The target is a glutaredoxin domain-containing protein from Methanomicrobiales.

Target sequence (possibly one domain of the protein): MAEVILYSQEKHPQCEVLKGALREQGVPYQEINIRTPEAVSELKRHGCLALEPPVIGVRMQDRFANVLTNDDLFWDGNLIREAVRDLVTGIR

Starting antibody Fv, numbered sequentially along each chain: VH: QVQLVQSGAEVKKPGASVKVSCKASGYISSLDRLHWVRQAPGQGLEWMGETRPGNGKTTYNEKFKGKATMTRDTSTSTAYMELSSLRSEDTAVYYCTIERWIVRALDYWGQGTLVTVSS VL: DIVMTQTPLSLSVTPGQPASISCRSSQSLDDSYYGNRLEWYLQKPGQSPKLLIYKISDRASGVPDRFSGSGSGTDFTLKISRVEAEDVGVYYCFQSSQLPGTFGQGTKLEIK

The predicted pose of the binder on its target:
């Protein structure tokens, strides 16, 4: 079963938009503050150094399957809504 | 499952241009990335660049900036690569390939398009 | 750019025997932007490349378990525990942990 982790920052407008979209699509997720050393280490260990919030991590079968960075999720400051739908399709 | 079908072989003279197409059949995610890879006759593989289907953002290998232009048409699920100012050293097989976001590796490959540049 | 160096460039193997191919990067992939994006591809004669291994050691769908990948830092290895006739072709390592993505020179595997 896929596990979705949202790496976010408090009072960050793009994070709020993404959370809204995830909830709308019924995606359960664990939220972790991206600025903590533990979040930075985890993302780096599994191949992501791009730390502009928000970032989505996906785990499958005890493995960190992939990361969707801010650049994967937003264009010109706006959420790419298709990306959230495609995330849902990809993890089911 | 995805299948990538590329346009047919081309023979061009130096100085001309060519546009190779790559049509996807099957589901392509906006989170996937499409890459172009070339292989000169008898040689190894060389990465040319990637394009994101969701927003059209393209990242070129610096070696091919100004030579290659990568575009896409989302309505037909077709990617294009145009090579300009062709020279004999541009003779190669050009592959399109898909990096599926859940795998993050070049998982599906087109059949390749031979471009031959000769006078 | 990260240079990927494969050894050997050619090998000839008796069916049923093991084979091992090495790939060395000019700098550590652990410190690169996307870490662990190291793959192995097989290009059989007359065919497009096909993904064998990704993320250093994960087998792609449909790849037999006689293929395994390992390594870290700058040193990576593809092993075939028992070579079969269908394994003939050219093997490439590829890194995309740091752009531009770069392939090794290729290793041609032949059957004795």
């Amino acid at each position: 079963m896929a596990e979705v982790i949202l790496y976010s920052q408090e009072k960050h407008p793009q994070c709020e938009v993404l959370k809204g979209a995830l909830r709308e699509q019924g995606v359960p997720y664990q939220e972790i503050n991206i600025r903590t050393p533990e979040a930075v280490s985890e993302l780096k260990r599994h191949g992501c150094l791009a730390l502009e919030p928000p970032v989505i991590g996906v785990r499958m079968q005890d493995r960190f399957a992939n990361v969707l960075t801010n650049d994967d999720l937003f264009w010109d400051g706006n959420l790419i809504r298709e990306a959230v739908r495609d995330l849902v399709t990809g993890i089911r | 499952q995805v299948q990538l079908v590329q346009s047919g072989a081309e023979v061009k003279k130096p100085g001309a241009s060519v546009k190779v197409s790559c049509k996807a059949s099957g589901y392509i995610s906006s989170l996937d990335r499409l890459h172009w890879v070339r292989q000169a006759p008898g040689q190894g593989l060389e990465w040319m660049g990637e394009t994101r289907p969701g927003n059209g953002k393209t990242t070129y290998n610096e070696k091919f900036k100004g030579k290659a232009t990568m575009t896409r048409d989302t309505s037909t699920s077709t990617a294009y690569m145009e090579l300009s100012s062709l020279r004999s050293e541009d003779t190669a097989v050009y592959y399109c390939t898909i990096e599926r976001w859940i795998v993050r590796a070049l998982d599906y490959w087109g059949q390749g398009t031979l471009v031959t540049v000769s006078s | 750019d990260i240079v990927m160096t494969q050894t050997p460039l050619s090998l000839s193997v008796t069916p049923g025997q093991p084979a091992s191919i090495s790939c060395r990067s000019s700098q550590s992939l652990d410190d690169s932007y996307y870490g662990n994006r190291l793959e192995w591809y097989l290009q059989k004669p007359g065919q497009s490349p096909k993904l064998l291994i990704y993320k250093i050691s994960d087998r792609a769908s449909g790849v037999p378990d006689r293929f395994s990948g390992s390594g870290s830092g700058t040193d990576f290895t593809l092993k075939i525990s028992r070579v079969e006739a269908e394994d003939v072709g050219v093997y490439y390592c590829f890194q995309s942990s740091q752009l531009p993505g770069t392939f090794g020179q290729g290793t041609k595997l032949e059957i004795k």

All structures here are computed, and the effects on binding are predictions that no experiment has tested.

## Mutant 1

Heavy-chain Y27F + light-chain K55L renders the binder less potent in the prediction. In the parent, the best design so far, heavy-chain Tyr27 hydrogen-bonds to target Asp86 and rests against Thr89. Phenylalanine lacks the hydroxyl and only grazes Asp86. Light-chain Lys55 bonds to the backbone of target Ala65, whereas leucine makes no lasting contact. Either loss could be responsible.

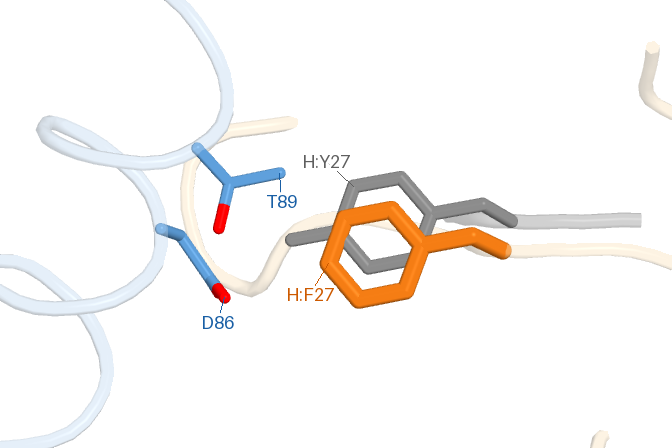
Heavy-chain Y27F beside target Asp86 and Thr89, with the old side chain gray, the new one orange and target residues blue. Throughout, dashed lines are the polar contacts of just the one model drawn; the description keeps to bonds found in a majority of the models.

## Mutant 2

Where light-chain Y34W is made, predicted affinity is essentially preserved. In CDR-L1, tyrosine just brushes target Gly47, while the larger tryptophan lies against Gly47, Cys48 and Thr69. Contacts shift elsewhere too, with heavy-chain Trp101 leaving target Gly90, so gains and losses may cancel. The parent is retained.

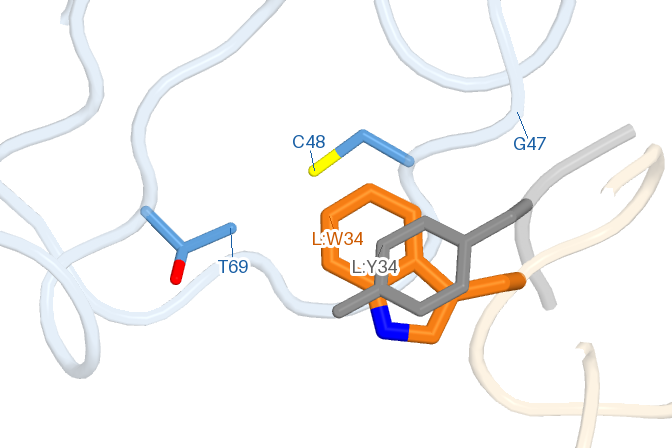
Light-chain Y34W with target Gly47, Cys48 and Thr69.

## Mutant 3

After heavy-chain S30G + R33M, predicted affinity is much lower. Ser30 in CDR-H1 hydrogen-bonds to target Asp86 through both backbone and side chain, and glycine keeps only the backbone bond. Uncharged methionine gives up the salt bridge from Arg33 to target Asp72. These acidic residues probably need polar partners, though the replacements' separate costs are unknown.

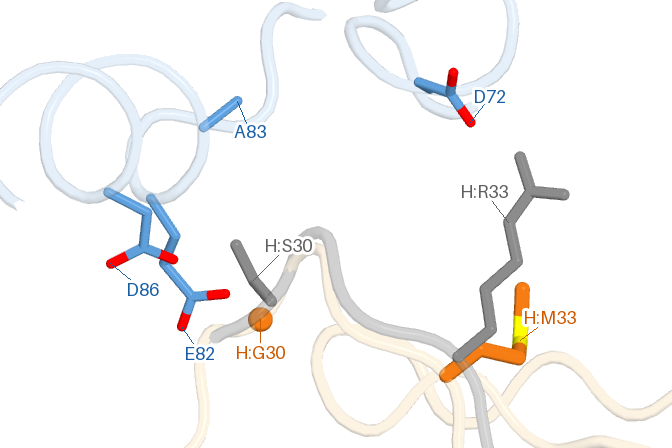
Heavy-chain S30G + R33M with target Asp72, Glu82, Ala83 and Asp86.

## Mutant 4

Heavy-chain I102M leaves the binder neither more nor less potent in the model. Isoleucine and methionine at this CDR-H3 position both lean on target Met60. The contact seems to accept either hydrophobic shape, and the parent keeps Ile102.

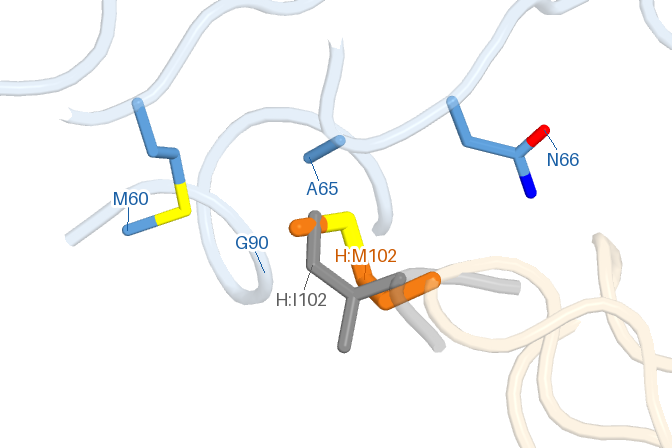
Heavy-chain I102M with target Met60, Ala65, Asn66 and Gly90.

## Mutant 5

With heavy-chain S29R, computed affinity slips. Serine sits against target Asp86, and arginine adds a salt bridge to it and reaches Thr89. However, heavy-chain Tyr27 loses its hold on those same residues, and heavy-chain Leu31 leaves target Leu87. The long side chain appears to displace interactions worth more than it brings.

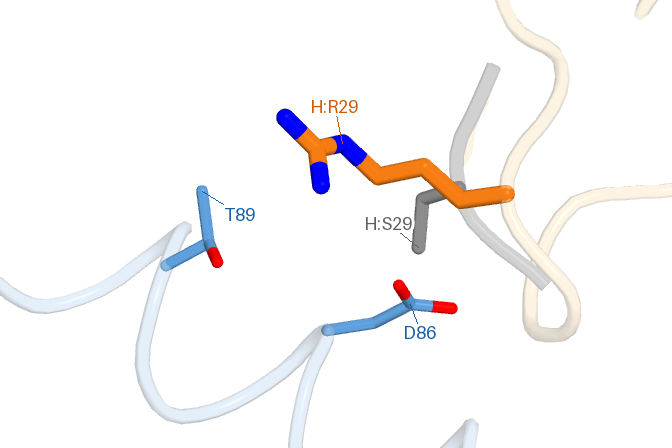
Heavy-chain S29R with target Asp86 and Thr89.

## Mutant 6

After heavy-chain R52Y, modeled affinity is lower. Arg52 in CDR-H2 forms salt bridges with target Asp71 and Asp72 and hydrogen-bonds to the Asp71 backbone. Tyrosine only skims the pair. A neutral ring is presumably a poor substitute for a flexible, positive hydrogen-bond donor at this acidic patch.

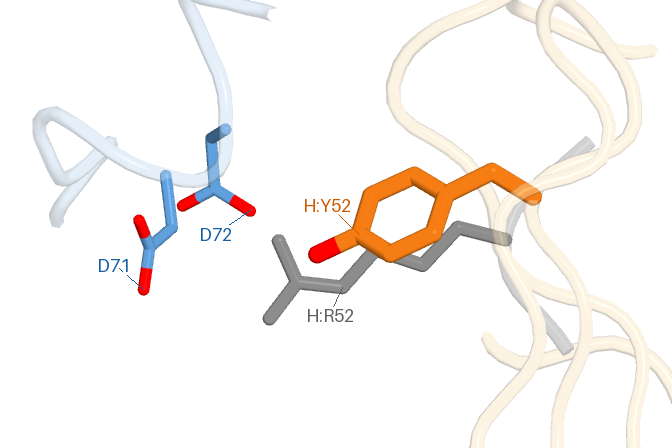
Heavy-chain R52Y with target Asp71 and Asp72.

## Mutant 7

Heavy-chain R104L + light-chain D58F is predicted to make the binder less potent. Leucine still touches target Asn66, but lacks the hydrogen bond Arg104 makes there and its salt bridge to target Asp72. Phenylalanine lies along target Arg63, with which light-chain Asp58 paired by charge. Both replacements trade a salt bridge for nonpolar contact, and either may account for the decline.

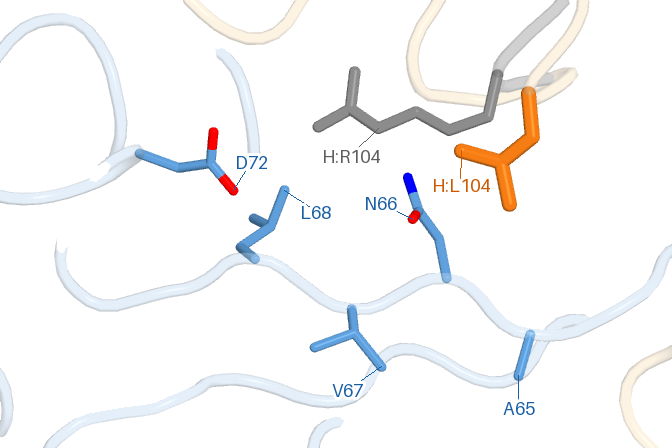
Heavy-chain R104L with target Ala65, Asn66, Val67, Leu68 and Asp72.

## Mutant 8

Where heavy-chain W101M is made, predicted affinity falls sharply. Trp101 in CDR-H3 nestles among target Val58, Leu68, Leu87, Gly90 and Ile91, and its backbone bonds to Asn66. The mutant cannot be placed reliably on the target, so its contacts are uncertain. The broad indole ring probably anchors the binder in a way that slender methionine cannot.

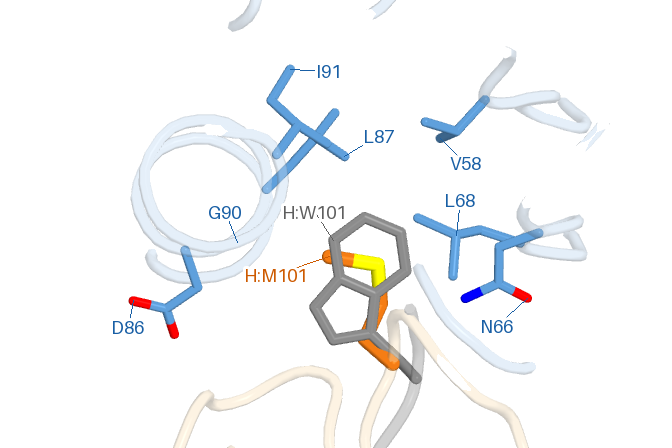
Heavy-chain W101M with target Val58, Asn66, Leu68, Asp86, Leu87, Gly90 and Ile91.

## Mutant 9

After light-chain S32N + P100S, predicted affinity is higher, and this mutant becomes the parent. Ser32 brushes target Leu49, and asparagine extends that light touch to Gly47 and Cys48. Neither proline nor serine at position 100 in CDR-L3 engages the target consistently.

The clearer changes are nearby: light-chain Tyr33 gains target Leu51, while light-chain Tyr34 meets Thr69 and hydrogen-bonds to Asp72. CDR-L1 may be better seated, but neither replacement can be credited alone.

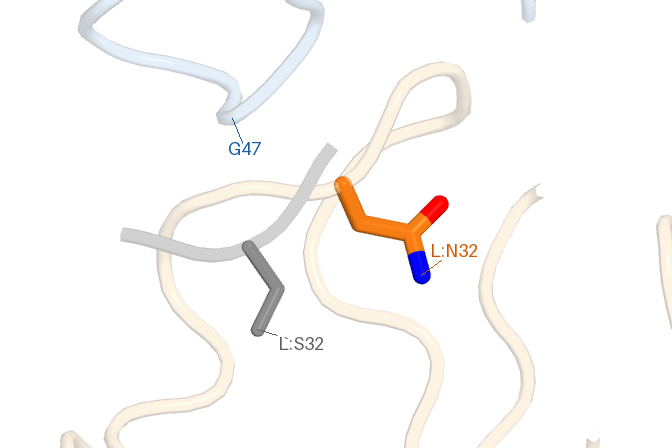
Light-chain S32N near target Gly47, with the old binder overlaid on the new pose.

## Mutant 10

Heavy-chain S30T renders the binder less potent in the model. Threonine keeps serine's hydrogen bonds to target Asp86 and adds contact with Glu82. Yet heavy-chain Tyr27 loses target Thr89, Arg52 its salt bridge to target Asp71, and Trp101 its contact with target Val58. The extra methyl group may nudge the binder out of its fit.

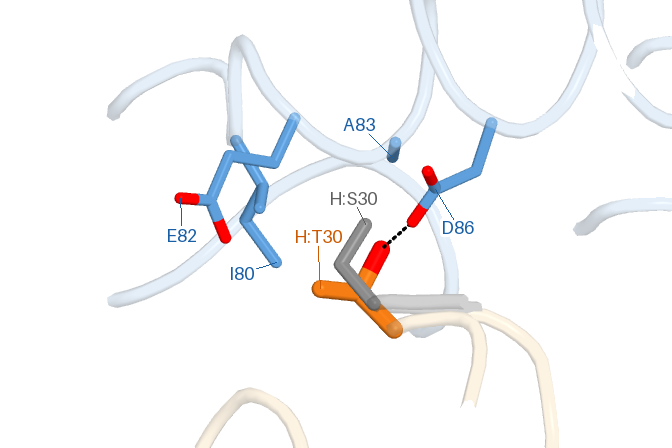
Heavy-chain S30T with target Ile80, Glu82, Ala83 and Asp86.

## Mutant 11

With heavy-chain R104H + light-chain D31K, expected affinity drops. Histidine, shorter and mostly neutral, touches target Asn66 and forfeits arginine's salt bridge to Asp72. Light-chain Asp31 rests on target Leu49, while lysine finds no stable partner. As in mutant 7, the result suggests that Arg104 matters, but a second replacement again clouds the comparison.

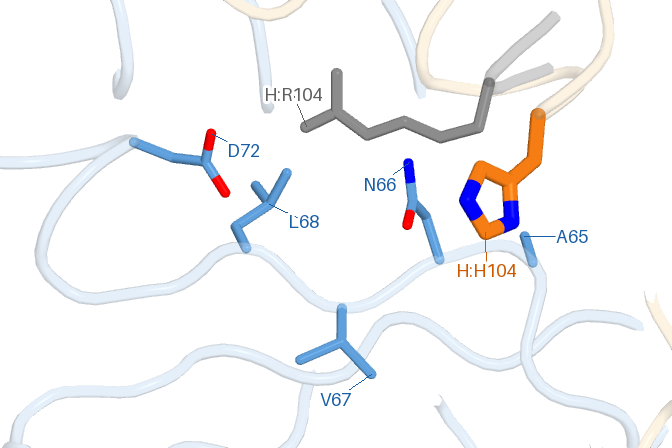
Heavy-chain R104H with target Ala65, Asn66, Val67, Leu68 and Asp72.

## Mutant 12

After light-chain N32Y, computed affinity is far lower. Like asparagine, tyrosine only grazes target Gly47 and Leu49, and it no longer reaches Cys48. Light-chain Tyr33 loses target Leu51, heavy-chain Trp101 loses target Ile91, and heavy-chain Ile102 loses a backbone bond to target Asn66. The bulky ring may disturb the pose, though the local contacts do not explain so large a drop.

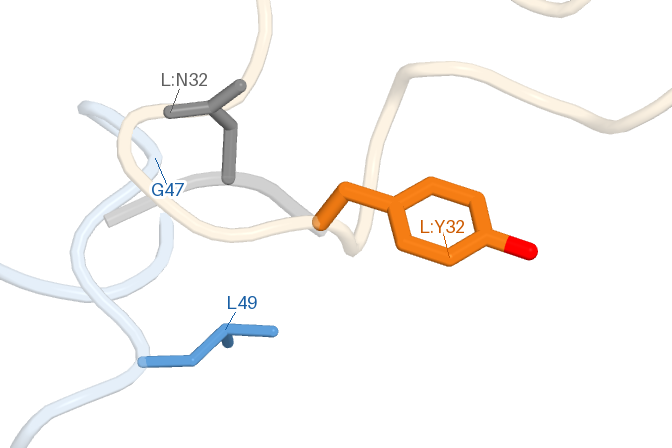
Light-chain N32Y with target Gly47 and Leu49.

## Mutant 13

Light-chain G35Y is predicted to leave the binder less potent. Glycine lies lightly against target His46, Gly47 and Cys48. Tyrosine presses on Gly47 and hydrogen-bonds to the backbone of target Lys44 and Arg45. Meanwhile, heavy-chain Trp101 loses target Gly90 and Ile91, and heavy-chain Arg52 its salt bridge to target Asp72. The new grip at the edge seems to come at the core's expense.

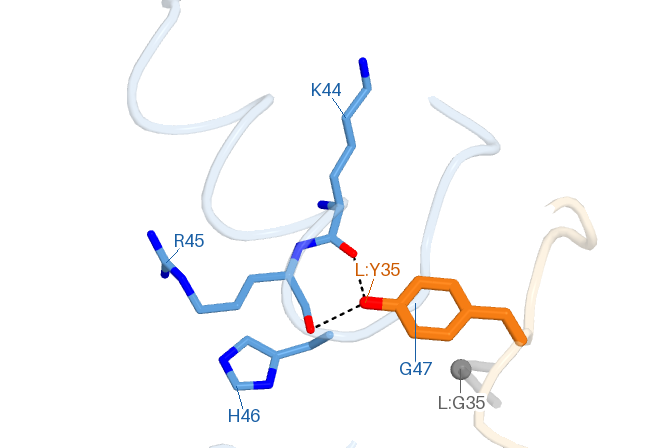
Light-chain G35Y with target Lys44, Arg45, His46 and Gly47, the old binder overlaid on the new pose.

## Mutant 14

Where heavy-chain L31F is made, predicted affinity climbs, and the replacement is carried forward. Leucine in CDR-H1 contacts target Leu68, Ala83, Asp86 and Leu87. Phenylalanine keeps all of these and also reaches Asp72 and Leu73. The larger ring probably fills this mostly hydrophobic site better, enough to outweigh losses that include the salt bridge from heavy-chain Arg52 to target Asp72.

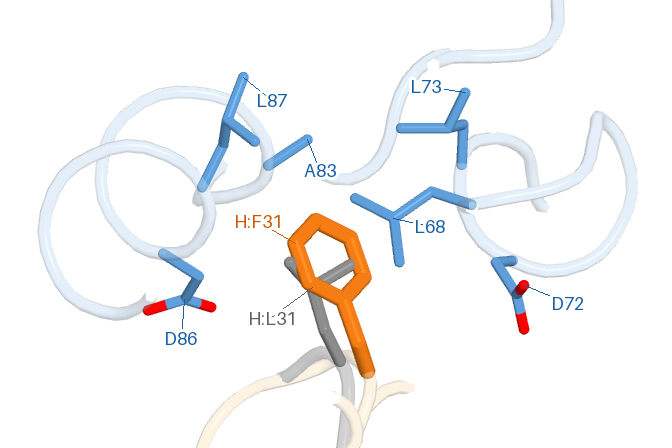
Heavy-chain L31F with target Leu68, Asp72, Leu73, Ala83, Asp86 and Leu87.

## Mutant 15

After heavy-chain N55I, modeled affinity is higher, making this the new parent. Both side chains lie against target Trp75, but nonpolar isoleucine likely suits the indole better than an amide does. Heavy-chain Arg52 exchanges its salt bridge to target Asp71 for a bond to the Asp72 backbone. Light-chain Asn32 also gains a backbone bond to target Gly47, and light-chain Asp31 a contact with target Leu49.

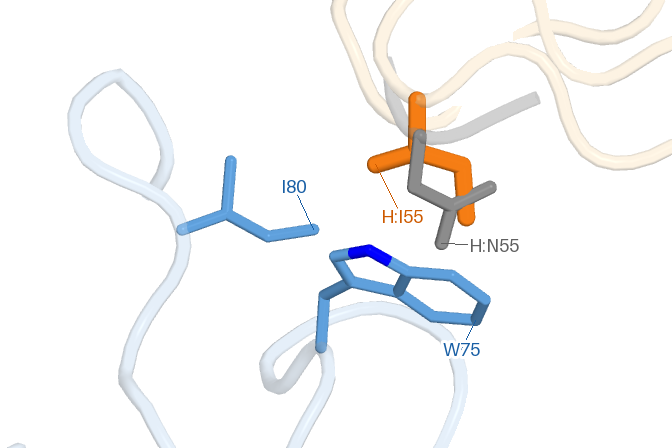
Heavy-chain N55I with target Trp75 and Ile80.

## Mutant 16

Light-chain Y33E leaves predicted potency about the same. Tyrosine rests against target Ala50 and Thr69, while glutamate makes only glancing contact with these and with Cys48 and Leu49. Light-chain Asn32 also loses its backbone bond to target Gly47. These contacts apparently contribute little, and the parent stands.

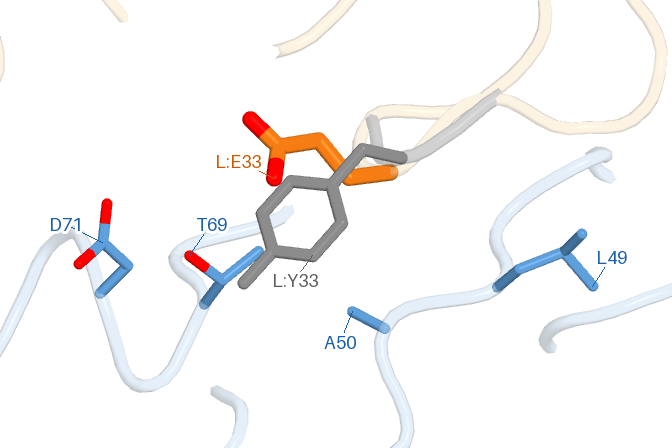
Light-chain Y33E with target Leu49, Ala50, Thr69 and Asp71.

## Mutant 17

With heavy-chain S30D, predicted affinity slips. Aspartate keeps the backbone bond to target Asp86 and touches Ile80, but swaps serine's side-chain hydrogen bond for a negative charge close to Asp86. Repulsion is a likely cause. Together with the glycine and threonine mutants, this suggests the position suits a small, neutral hydrogen-bond donor.

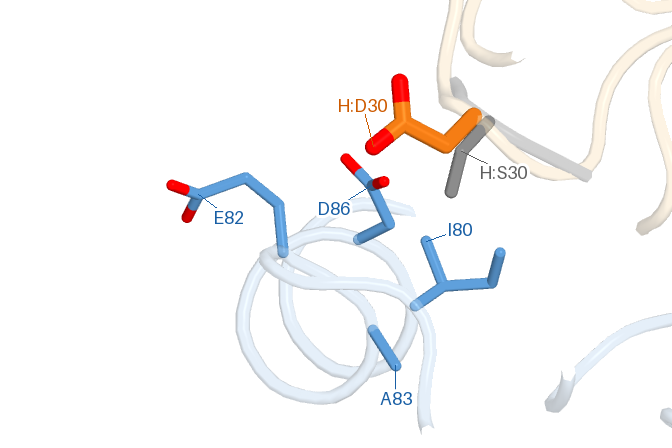
Heavy-chain S30D with target Ile80, Glu82, Ala83 and Asp86.

## Final design

The best design is mutant 15, carrying heavy-chain L31F + N55I and light-chain S32N + P100S. It is predicted to bind far better than the starting antibody, with a confidently modeled interface.

Final sequence: VH: QVQLVQSGAEVKKPGASVKVSCKASGYISSFDRLHWVRQAPGQGLEWMGETRPGIGKTTYNEKFKGKATMTRDTSTSTAYMELSSLRSEDTAVYYCTIERWIVRALDYWGQGTLVTVSS VL: DIVMTQTPLSLSVTPGQPASISCRSSQSLDDNYYGNRLEWYLQKPGQSPKLLIYKISDRASGVPDRFSGSGSGTDFTLKISRVEAEDVGVYYCFQSSQLSGTFGQGTKLEIK

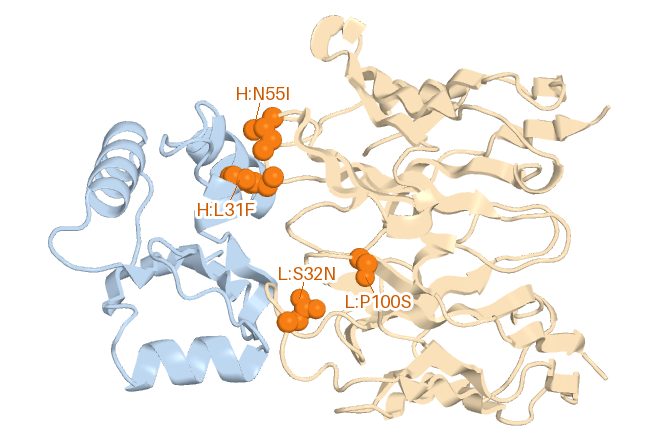
The final complex, with the target pale blue, the binder pale orange and side chains that differ from the start as orange spheres.

## What the target wants

The predictions favor large aromatic side chains on the hydrophobic surface around target Leu68 and Leu87: tryptophan at heavy-chain 101 and phenylalanine at heavy-chain 31. Target Trp75 prefers nonpolar isoleucine to asparagine at heavy-chain 55.

The acidic residues appear to need donors and positive charge. For target Asp86, the models favor heavy-chain Ser30, probably with Tyr27. Around target Asp71 and Asp72 they favor heavy-chain Arg52, which ends up bonding to their backbone, and probably heavy-chain Arg33 and Arg104, which form salt bridges to Asp72. Light-chain Lys55 and Asp58 supply polar contacts to target Ala65 and Arg63, although neither is tested alone.

Along the target loop from Gly47 to Ala50, the predictions favor compact residues at light-chain 32 and 35, while light-chain 33 and 34, like heavy-chain 102, tolerate the replacements tried. They argue against negative charge beside target Asp86, nonpolar substitutes for the charged contacts, and added bulk at heavy-chain 29 or 30 or light-chain 32 or 35, where any new contact comes with losses elsewhere in the interface.